Nanobody design against a hydroxymyristoyl-ACP dehydratase

The target was a hydroxymyristoyl-ACP dehydratase from Desulfosarcina, possibly one domain of the full protein.

Target sequence: MWYEMKIRTMPDSTDRVAEATIAPDSPWFDGHFPNQPVLPGIAQLEMVFDLIRRYASRPLRIAEVSRVRFKRMIVPEDRVTIVATPRPANANVYTFRLEKADGLVTTGTMTVETTTEETDN

The binder was a nanobody of 118 residues, numbered sequentially along the chain rather than by an antibody scheme.

Starting sequence: QVQLVEYGGGSVQAGGYLRLSCVASGSISSISYMGWYRQAPGKERELVASIIVPSLIDYADSVKGRFTISRDNAKNTVYLQMNSLKPEDTAVYYCAAYSRRRGPSFYWGQGTQVTVSS

Predicted starting complex, target first:
């Protein structure tokens, strides 16, 4: 099991919000690290992208990731809240953050674009 | 399946340089991450440098300014240029890749030894 994501409905906001938990046996912990499992940065970015593309009617790809700060570690069984907010001037650009109960985990900006080429779908 | 092979390890004196390469083969069309890790004797494996497609590069603090990661997508190869090498850089260096094809997968190379002598 890689992870489980539950979308939270936000009717009065443009924020896209989800909650995720990552089980101790998730393949994302493979090699990261023996005796000290830590969720790698790529897995965090994949969760953000999964949230963003959940609302897309066409295939997307990541065009750019910028200003990423990894502040706290995510370990097995942490409950993580993922927030992605489209910029008003360009709905393909999202600011994002990941949070857990004791504070901010990661922040950044992700730009997506529609694709006509083969994707990971 | 993705297979990774590291090249370029060896022995150098402190202050020297090495360039590692990691060639990816197999089902590589969806690789979105490649990185270098290292494990010194008696220590845990640690991230050295990574490149997340298309543009995010991350380095361990201990190597910033000395090591440079780059990727040649046409050759499915990631490089690690290691300058100003120190004895504490001595380790087995592993290449890793991440592919999102039909579910996430991490792949690891078998490693290459880097030894830096005083």
């Amino acid at each position: 099991m890689w992870y489980e994501m539950k979308i939270r409905t936000m009717p009065d906001s443009t924020d896209r919000v989800a909650e995720a938990t990552i089980a101790p046996d998730s393949p994302w912990f493979d090699g990261h690290f023996p005796n000290q499992p830590v969720l790698p940065g790529i897995a965090q970015l994949e969760m953000v992208f999964d949230l963003i593309r959940r609302y897309a009617s066409r295939p997307l790809r990541i065009a750019e990731v910028s200003r990423v700060r990894f502040k706290r570690m995510i370990v097995p069984e942490d409950r993580v809240t993922i927030v992605a907010t489209p910029r008003p001037a360009n709905a393909n650009v999202y600011t994002f953050r990941l949070e857990k109960a004791d504070g901010l985990v990661t922040t950044g900006t992700m730009t997506v674009e529609t694709t006509t080429e083969e994707t990971d779908n | 399946q993705v297979q990774l092979v590291e090249y370029g390890g060896g022995s150098v004196q402190a202050g020297g340089y090495l360039r590692l390469s990691c060639v990816a083969s197999g089902s590589i069309s969806s690789i979105s991450y490649m990185g270098w890790y290292r494990q010194a004797p008696g220590k845990e494996r640690e991230l050295v440098a990574s490149i997340i497609v298309p543009s995010l590069i991350d380095y361990a603090d201990s190597v910033k300014g000395r090591f440079t990661i780059s990727r040649d997508n046409a050759k499915n190869t990631v490089y690690l240029q290691m300058n100003s090498l120190k004895p504490e850089d001595t380790a087995v260096y592993y290449c890793a890749a991440y592919s999102r094809r039909r579910g996430p997968s991490f792949y690891w190379g078998q490693g290459t030894q880097v030894t830096v002598s005083s």

The target's site included helical residues such as P27, W28, I42, L45, E46 and F49, a strand from I62 to V65, and a loop from D30 to P34. Nothing was measured experimentally: all structures and binding effects were computational predictions.

Mutations always refer to the binder. Each variant was built on, and compared with, the best design so far, called the current lead. At first this was the starting nanobody, which could not be placed on the target with confidence.

1. S55→I + L56→Q + Y98→I changed two CDR2 residues and one in CDR3, none with known contacts. The variant was expected to weaken binding and was dropped. It had no reliable pose either, so contacts could not explain the result.

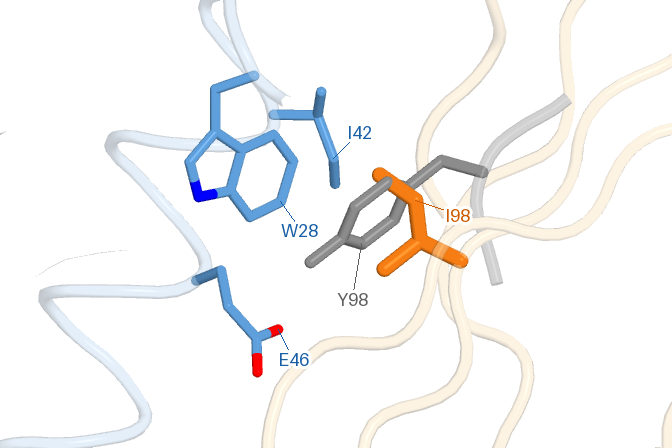
Y98→I is shown with target W28, I42 and E46, with the old side chain gray, the new one orange and target residues blue. Only one of the repeated predictions is pictured each time, with dashes for its possible hydrogen bonds; the discussion ignores those that don't recur across predictions.

2. L56→A + Y98→D + R102→Y shortened a CDR2 leucine and moved an aromatic ring along CDR3, again at positions without established partners. The prediction classed it as affinity-reducing. Its placement remained uncertain, and the current lead stayed.

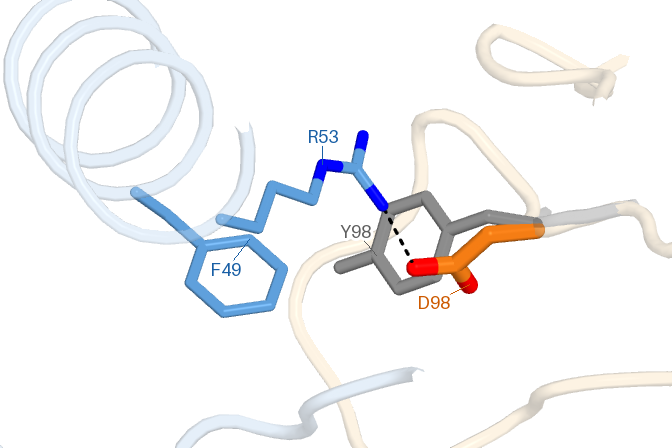
Y98→D is shown with target F49 and R53, the old binder overlaid on the new pose.

3. Y33→D + I52→V + D58→E put an acid in CDR1, trimmed one CDR2 side chain and lengthened another. The old contacts were unknown. This left a weaker predicted binder, still without a dependable pose, and it was set aside.

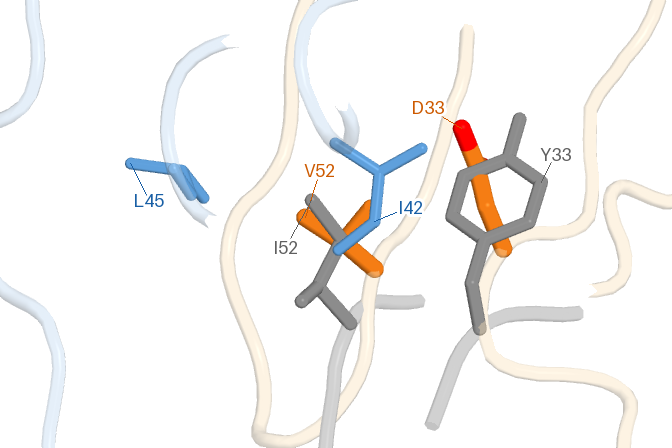
Y33→D and I52→V are shown with target I42 and L45.

4. I52→F + P54→Y + F106→V added two aromatic rings to CDR2 and removed one from CDR3, where no contacts had been assigned. Binding was expected to weaken, so the starting design was retained. The extra rings produced no convincing interface in this combination.

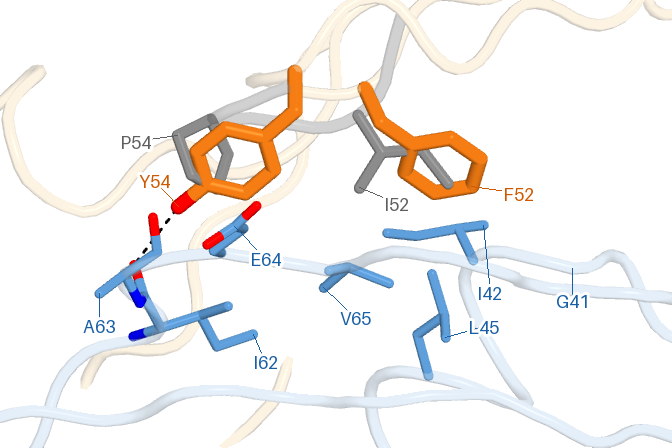
P54→Y and I52→F are shown with target I42, L45 and I62 to V65.

5. L56→R + R100→W + F106→L added a positive charge to CDR2, removed one from CDR3 and replaced a ring with leucine. None of the old residues had a known partner. The variant was classified as affinity-reducing in the computation and discarded, with no trustworthy pose to show why.

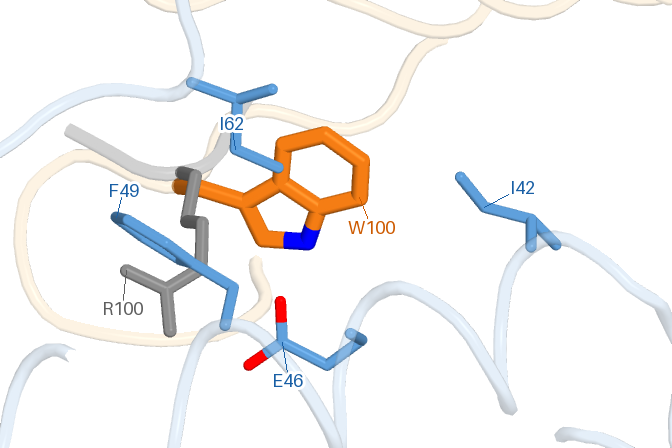
R100→W is shown with target I42, E46, F49 and I62, the old binder overlaid on the new pose.

6. I52→V + D58→S + Y98→V made three side chains smaller across CDR2 and CDR3, their contacts still undefined. The result was a weaker modelled binder. Its position on the target was unresolved, and the current lead stood.

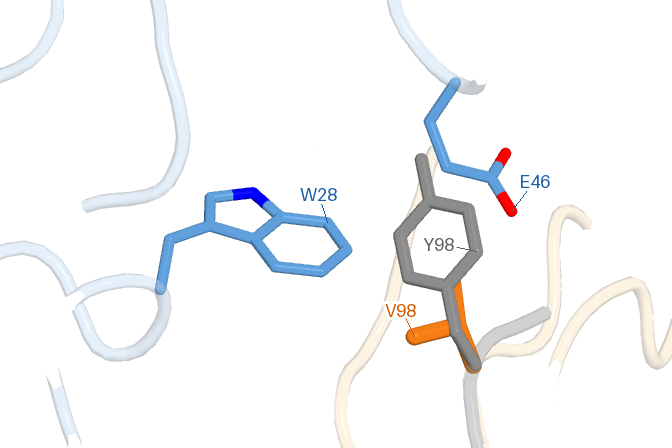
Y98→V is shown with target W28 and E46, the old binder overlaid on the new pose.

7. I52→F + Y98→D + S105→F introduced a ring in CDR2 and a ring and an acid in CDR3, with no earlier contacts to go by. It was expected to weaken binding and was not kept. No credible pose emerged to interpret.

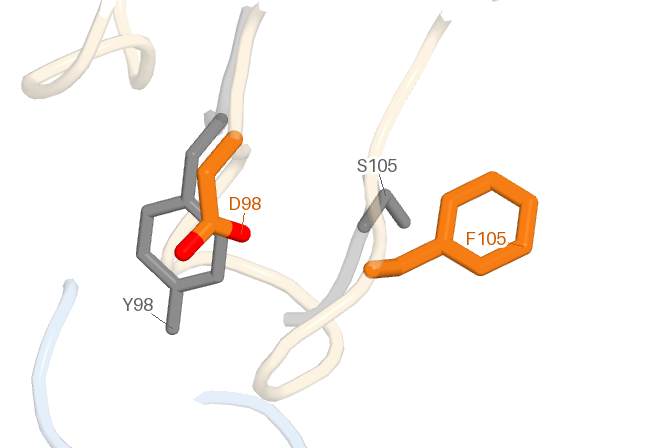
Y98→D and S105→F are shown with the old binder overlaid on the new pose and no target residue near enough to draw.

8. I52→Y + S105→G + F106→L placed a tyrosine in CDR2 and shrank two neighbors in CDR3, none with established contacts. The prediction was affinity-enhancing, and this variant became the current lead. It had a defined pose: binder Y52 lay against target I42, L45, E46 and I62 and hydrogen-bonded to E46. Binder L106 rested on target P27 and W28, while G105 made no lasting contact. Tyrosine plausibly suited a nonpolar patch beside a carboxylate, offering a ring to one and a hydroxyl to the other, though the three mutations shared the credit.

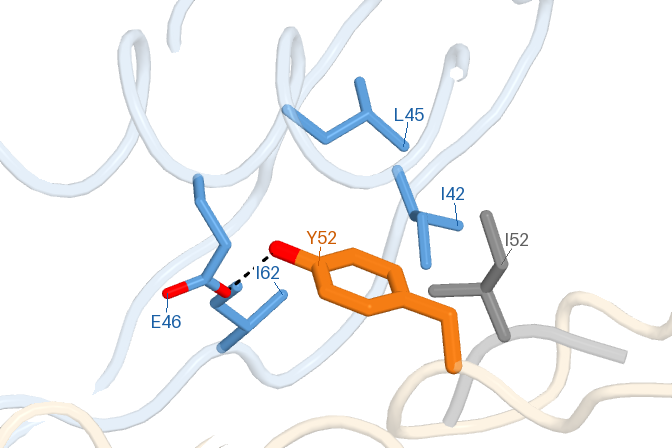
I52→Y is shown with target I42, L45, E46 and I62.

9. S30→G + S55→T + D58→N altered one CDR1 and two CDR2 residues that had no consistent contact with the target. This gave a far stronger predicted binder and a new current lead, carrying all six mutations. Binder T55 packed against target E64 and hydrogen-bonded to the V65 backbone, while G30 and N58 stayed out of contact. Threonine keeps serine's hydroxyl and adds a methyl group, which may have helped it settle against the strand.

The pose also shifted. Binder framework residues Y37 and R45 gained packing on target F33, and R45 bonded to the target's G31 backbone. In exchange, binder S32 lost its hydrogen bond to target E46, and Y37 lost its G31 contact and H32 hydrogen bond. The gain could not be assigned to one mutation.

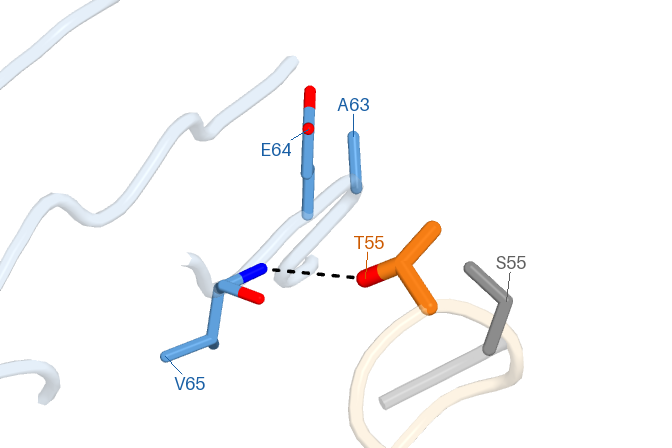
S55→T is shown with target A63, E64 and V65, the old binder overlaid on the new pose.

10. Y52→H + Y98→F + P104→S changed three interface residues. Both tyrosines hydrogen-bonded to target E46, with Y52 covering I42, L45, I62 and V65, and Y98 lying on W28, I42 and E46. Binder P104 sat against target W2, P27 and W28. Binding was expected to weaken greatly, and the variant was rejected. The pose became unreliable, perhaps because both hydroxyls serving E46 disappeared along with proline's nonpolar ring.

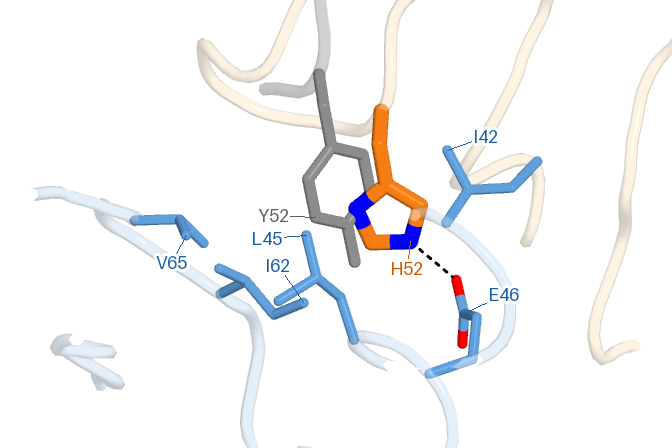
Y52→H is shown with target I42, L45, E46, I62 and V65.

11. Y52→N + P104→M + G105→W replaced the tyrosine on the target's I42 patch, the proline against W28 and a glycine that only grazed P27 and W28. The computed classification was strongly affinity-reducing, so the current lead remained. No dependable pose survived. Asparagine can form hydrogen bonds, but probably lacked tyrosine's reach and nonpolar surface.

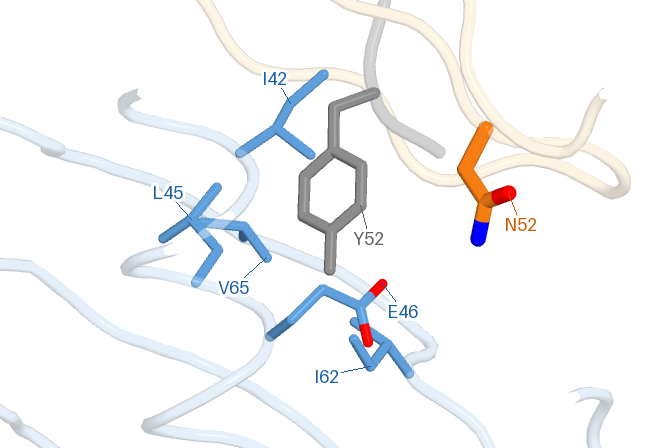
Y52→N is shown with target I42, L45, E46, I62 and V65.

12. Y33→H + T55→N + P104→L involved all three CDRs. Binder Y33 had touched target I42, T55 had held the strand at E64 and V65, and P104 had met W2, P27 and W28. This left a much weaker predicted binder, which was dropped. Its placement was uncertain, possibly because three separate footholds were disturbed together.

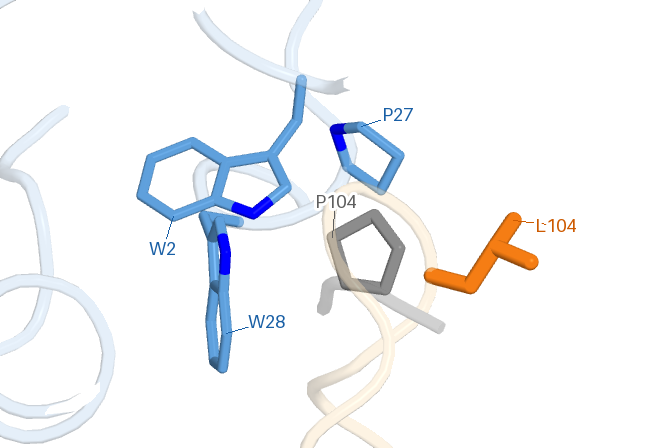
P104→L is shown with target W2, P27 and W28, the variant overlaid on the earlier pose.

13. R101→Y + G105→S + L106→F changed a CDR3 arginine that touched target T119 and restored two starting residues, where G105 had skimmed P27 and W28 and L106 had rested on W28. The variant was expected to weaken binding sharply and was not adopted. Binder Y101 only brushed target D120, S105 had no stable partner, and F106 still met W28. The pose moved: binder Y37 and R45 lost target F33, and R45 lost its G31 backbone bond. New contacts from binder S32, Y37 and E44 to target E46, G31 and P34, respectively, apparently did not compensate.

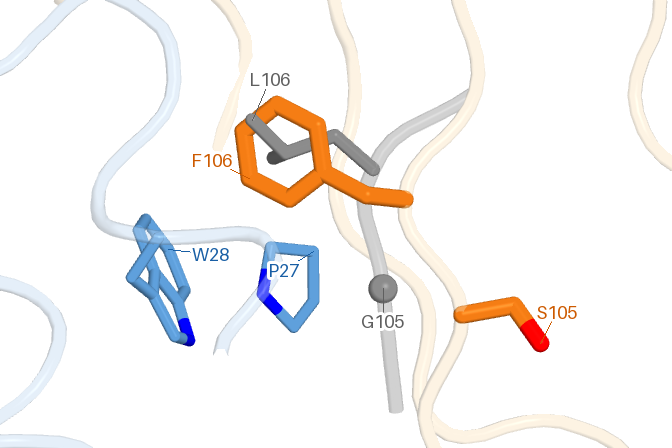
L106→F and G105→S are shown with target P27 and W28, the old binder overlaid on the new pose.

14. Y98→F + R101→H + G105→W removed a hydroxyl bonded to target E46, replaced the arginine on T119 and enlarged the glycine beside P27 and W28. It was predicted to be affinity-reducing, and the current lead was kept. Binder F98 packed on target W2, W28 and E46 but lost I42 and the hydrogen bond. Binder H101 made no regular contact, while W105 reached target M1 and W2. The pose shifted, adding some contacts but again costing the framework its hold on F33 and its G31 backbone bond. The added aromatic packing seemed not to repay those losses.

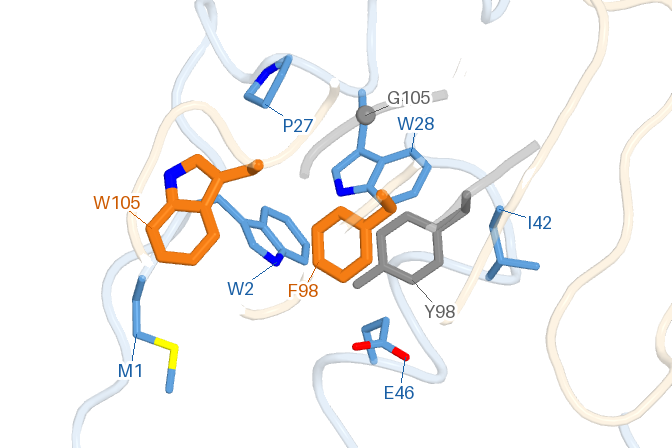
Y98→F and G105→W are shown with target M1, W2, P27, W28, I42 and E46.

15. Y52→H + T55→N + G105→L replaced the CDR2 residues bonded to target E46 and V65, plus the glycine near W28. The outcome was a far weaker modelled binder with no secure pose, and it was discarded. Both CDR2 replacements could still form hydrogen bonds, suggesting that shape and reach mattered as well as polarity.

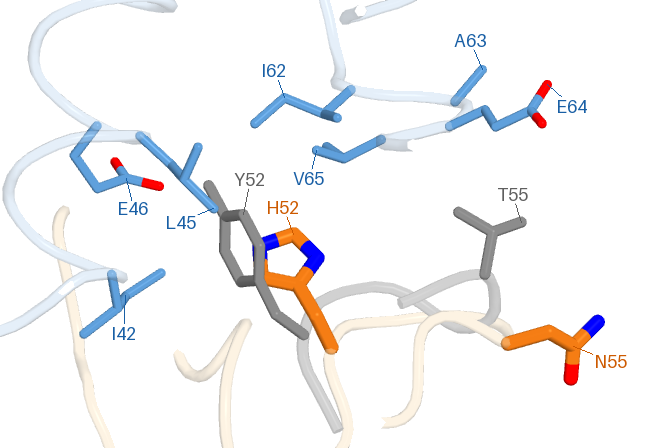
Y52→H and T55→N are shown with target I42, L45, E46 and I62 to V65, the variant overlaid on the earlier pose.

16. L56→Q + Y98→I + G105→L changed a leucine lying on target V65 and V68, the tyrosine spanning W28, I42 and E46, and the glycine at 105. Binding was expected to weaken substantially, leaving the current lead in place. The variant could not be positioned reliably. Polar glutamine was probably a poor match for two valines, and isoleucine had no hydroxyl for E46.

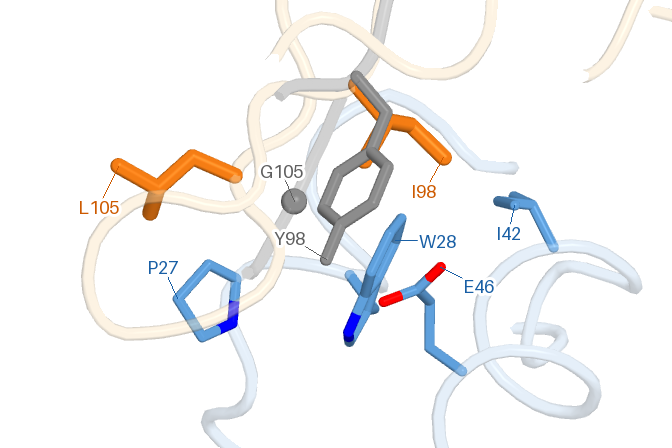
Y98→I and G105→L are shown with target P27, W28, I42 and E46, the variant overlaid on the earlier pose.

17. Y33→G + Y52→F + P104→I removed a ring from target I42, a hydroxyl from beside E46 and the proline from W2, P27 and W28. The prediction classed the variant as strongly affinity-reducing, and it was set aside. Its pose was indeterminate. This was consistent with a role for Y52's hydroxyl, although either accompanying mutation could have been responsible.

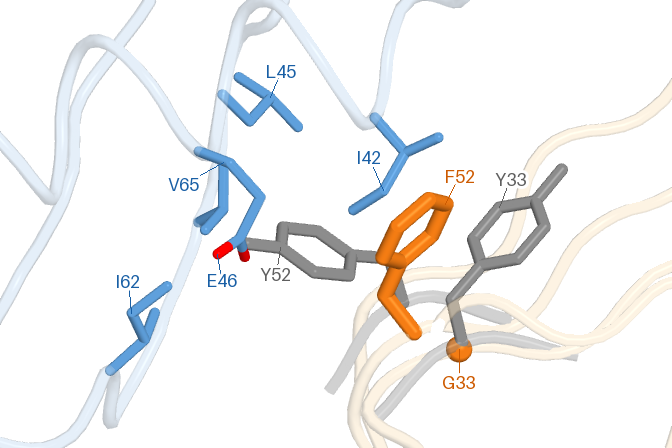
Y52→F and Y33→G are shown with target I42, L45, E46, I62 and V65, the variant overlaid on the earlier pose.

18. T55→L + P104→L + G105→R replaced the threonine bonded to the target's V65 backbone and the proline and glycine beside P27 and W28. This left a much weaker predicted binder without a reliable pose, so it was rejected. Leucine has no side-chain hydrogen-bonding group, and losing both proline and glycine may have reshaped CDR3.

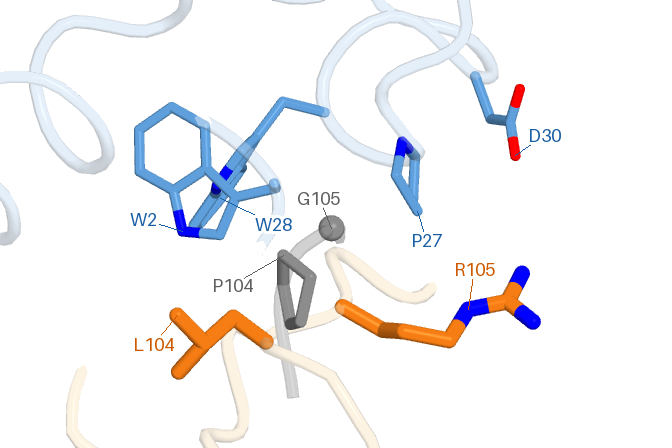
P104→L and G105→R are shown with target W2, P27, W28 and D30, the variant overlaid on the earlier pose.

19. G30→A + P104→M + L106→M changed a CDR1 glycine with no persistent contact and two CDR3 residues resting on target W28. Binding was expected to weaken greatly, and the current lead stayed. Binder A30 reached target D120, but M104 only grazed W2 and P27, and M106 lost steady contact. The framework again gave up F33 and the G31 backbone bond, despite a few gains elsewhere. Flexible methionines apparently fitted W28 less well than proline and leucine.

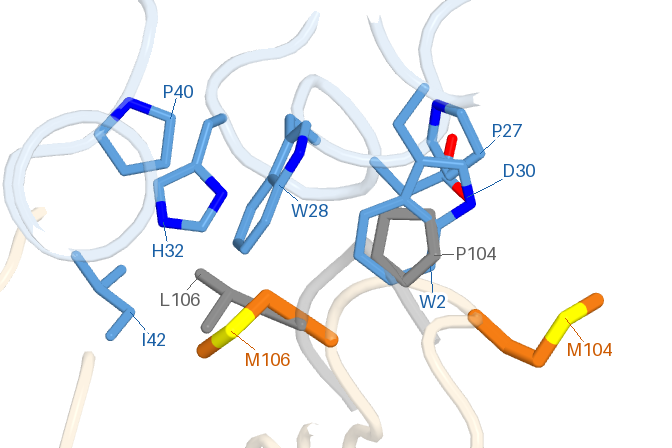
L106→M and P104→M are shown with target W2, P27, W28, D30, H32, P40 and I42.

The best design overall was variant 9, carrying S30→G + I52→Y + S55→T + D58→N + S105→G + F106→L. It was predicted to bind far better than the start, with moderate confidence in its interface.

Final sequence: QVQLVEYGGGSVQAGGYLRLSCVASGSISGISYMGWYRQAPGKERELVASIYVPTLINYADSVKGRFTISRDNAKNTVYLQMNSLKPEDTAVYYCAAYSRRRGPGLYWGQGTQVTVSS

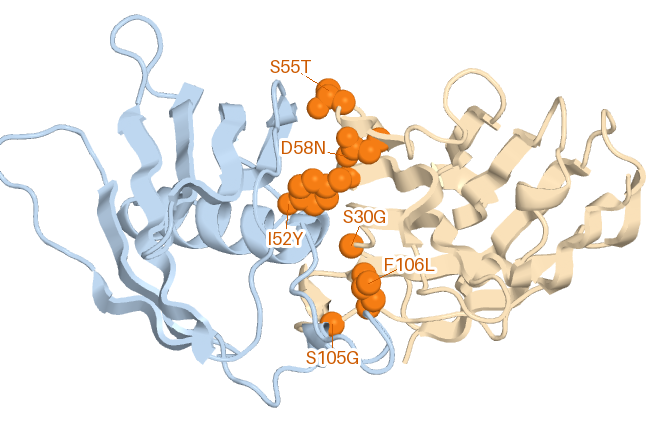
The final complex is shown with the target pale blue, the binder pale orange and side chains that differ from the start as orange spheres.

The predictions favored a binder that surrounded target E46 with polar partners while covering the nonpolar surface around it. Tyrosines at binder positions 52 and 98 did both, and Y33 added a ring against target I42. Binder R100 formed a salt bridge with E46 and packed on F49 and N121, although it lay near the like charge of target R53.

Along the target strand, the models favored a small hydrogen-bonding residue, T55, for the V65 backbone, with nonpolar V53 on target I62 and L56 on V65 and V68. Around target W28, they favored compact, nonpolar P104 and L106 with glycine between them. The binder's framework completed the interface, with Y37, R45 and W108 holding the target loop from D30 to P34.

The predictions argued against replacing either tyrosine at E46, exchanging P104 or T55, enlarging G105, or accepting new contacts at the cost of the framework's hold on target F33 and the G31 backbone. Because every variant combined three mutations, these preferences were inferred from patterns, and none was established for a single position alone.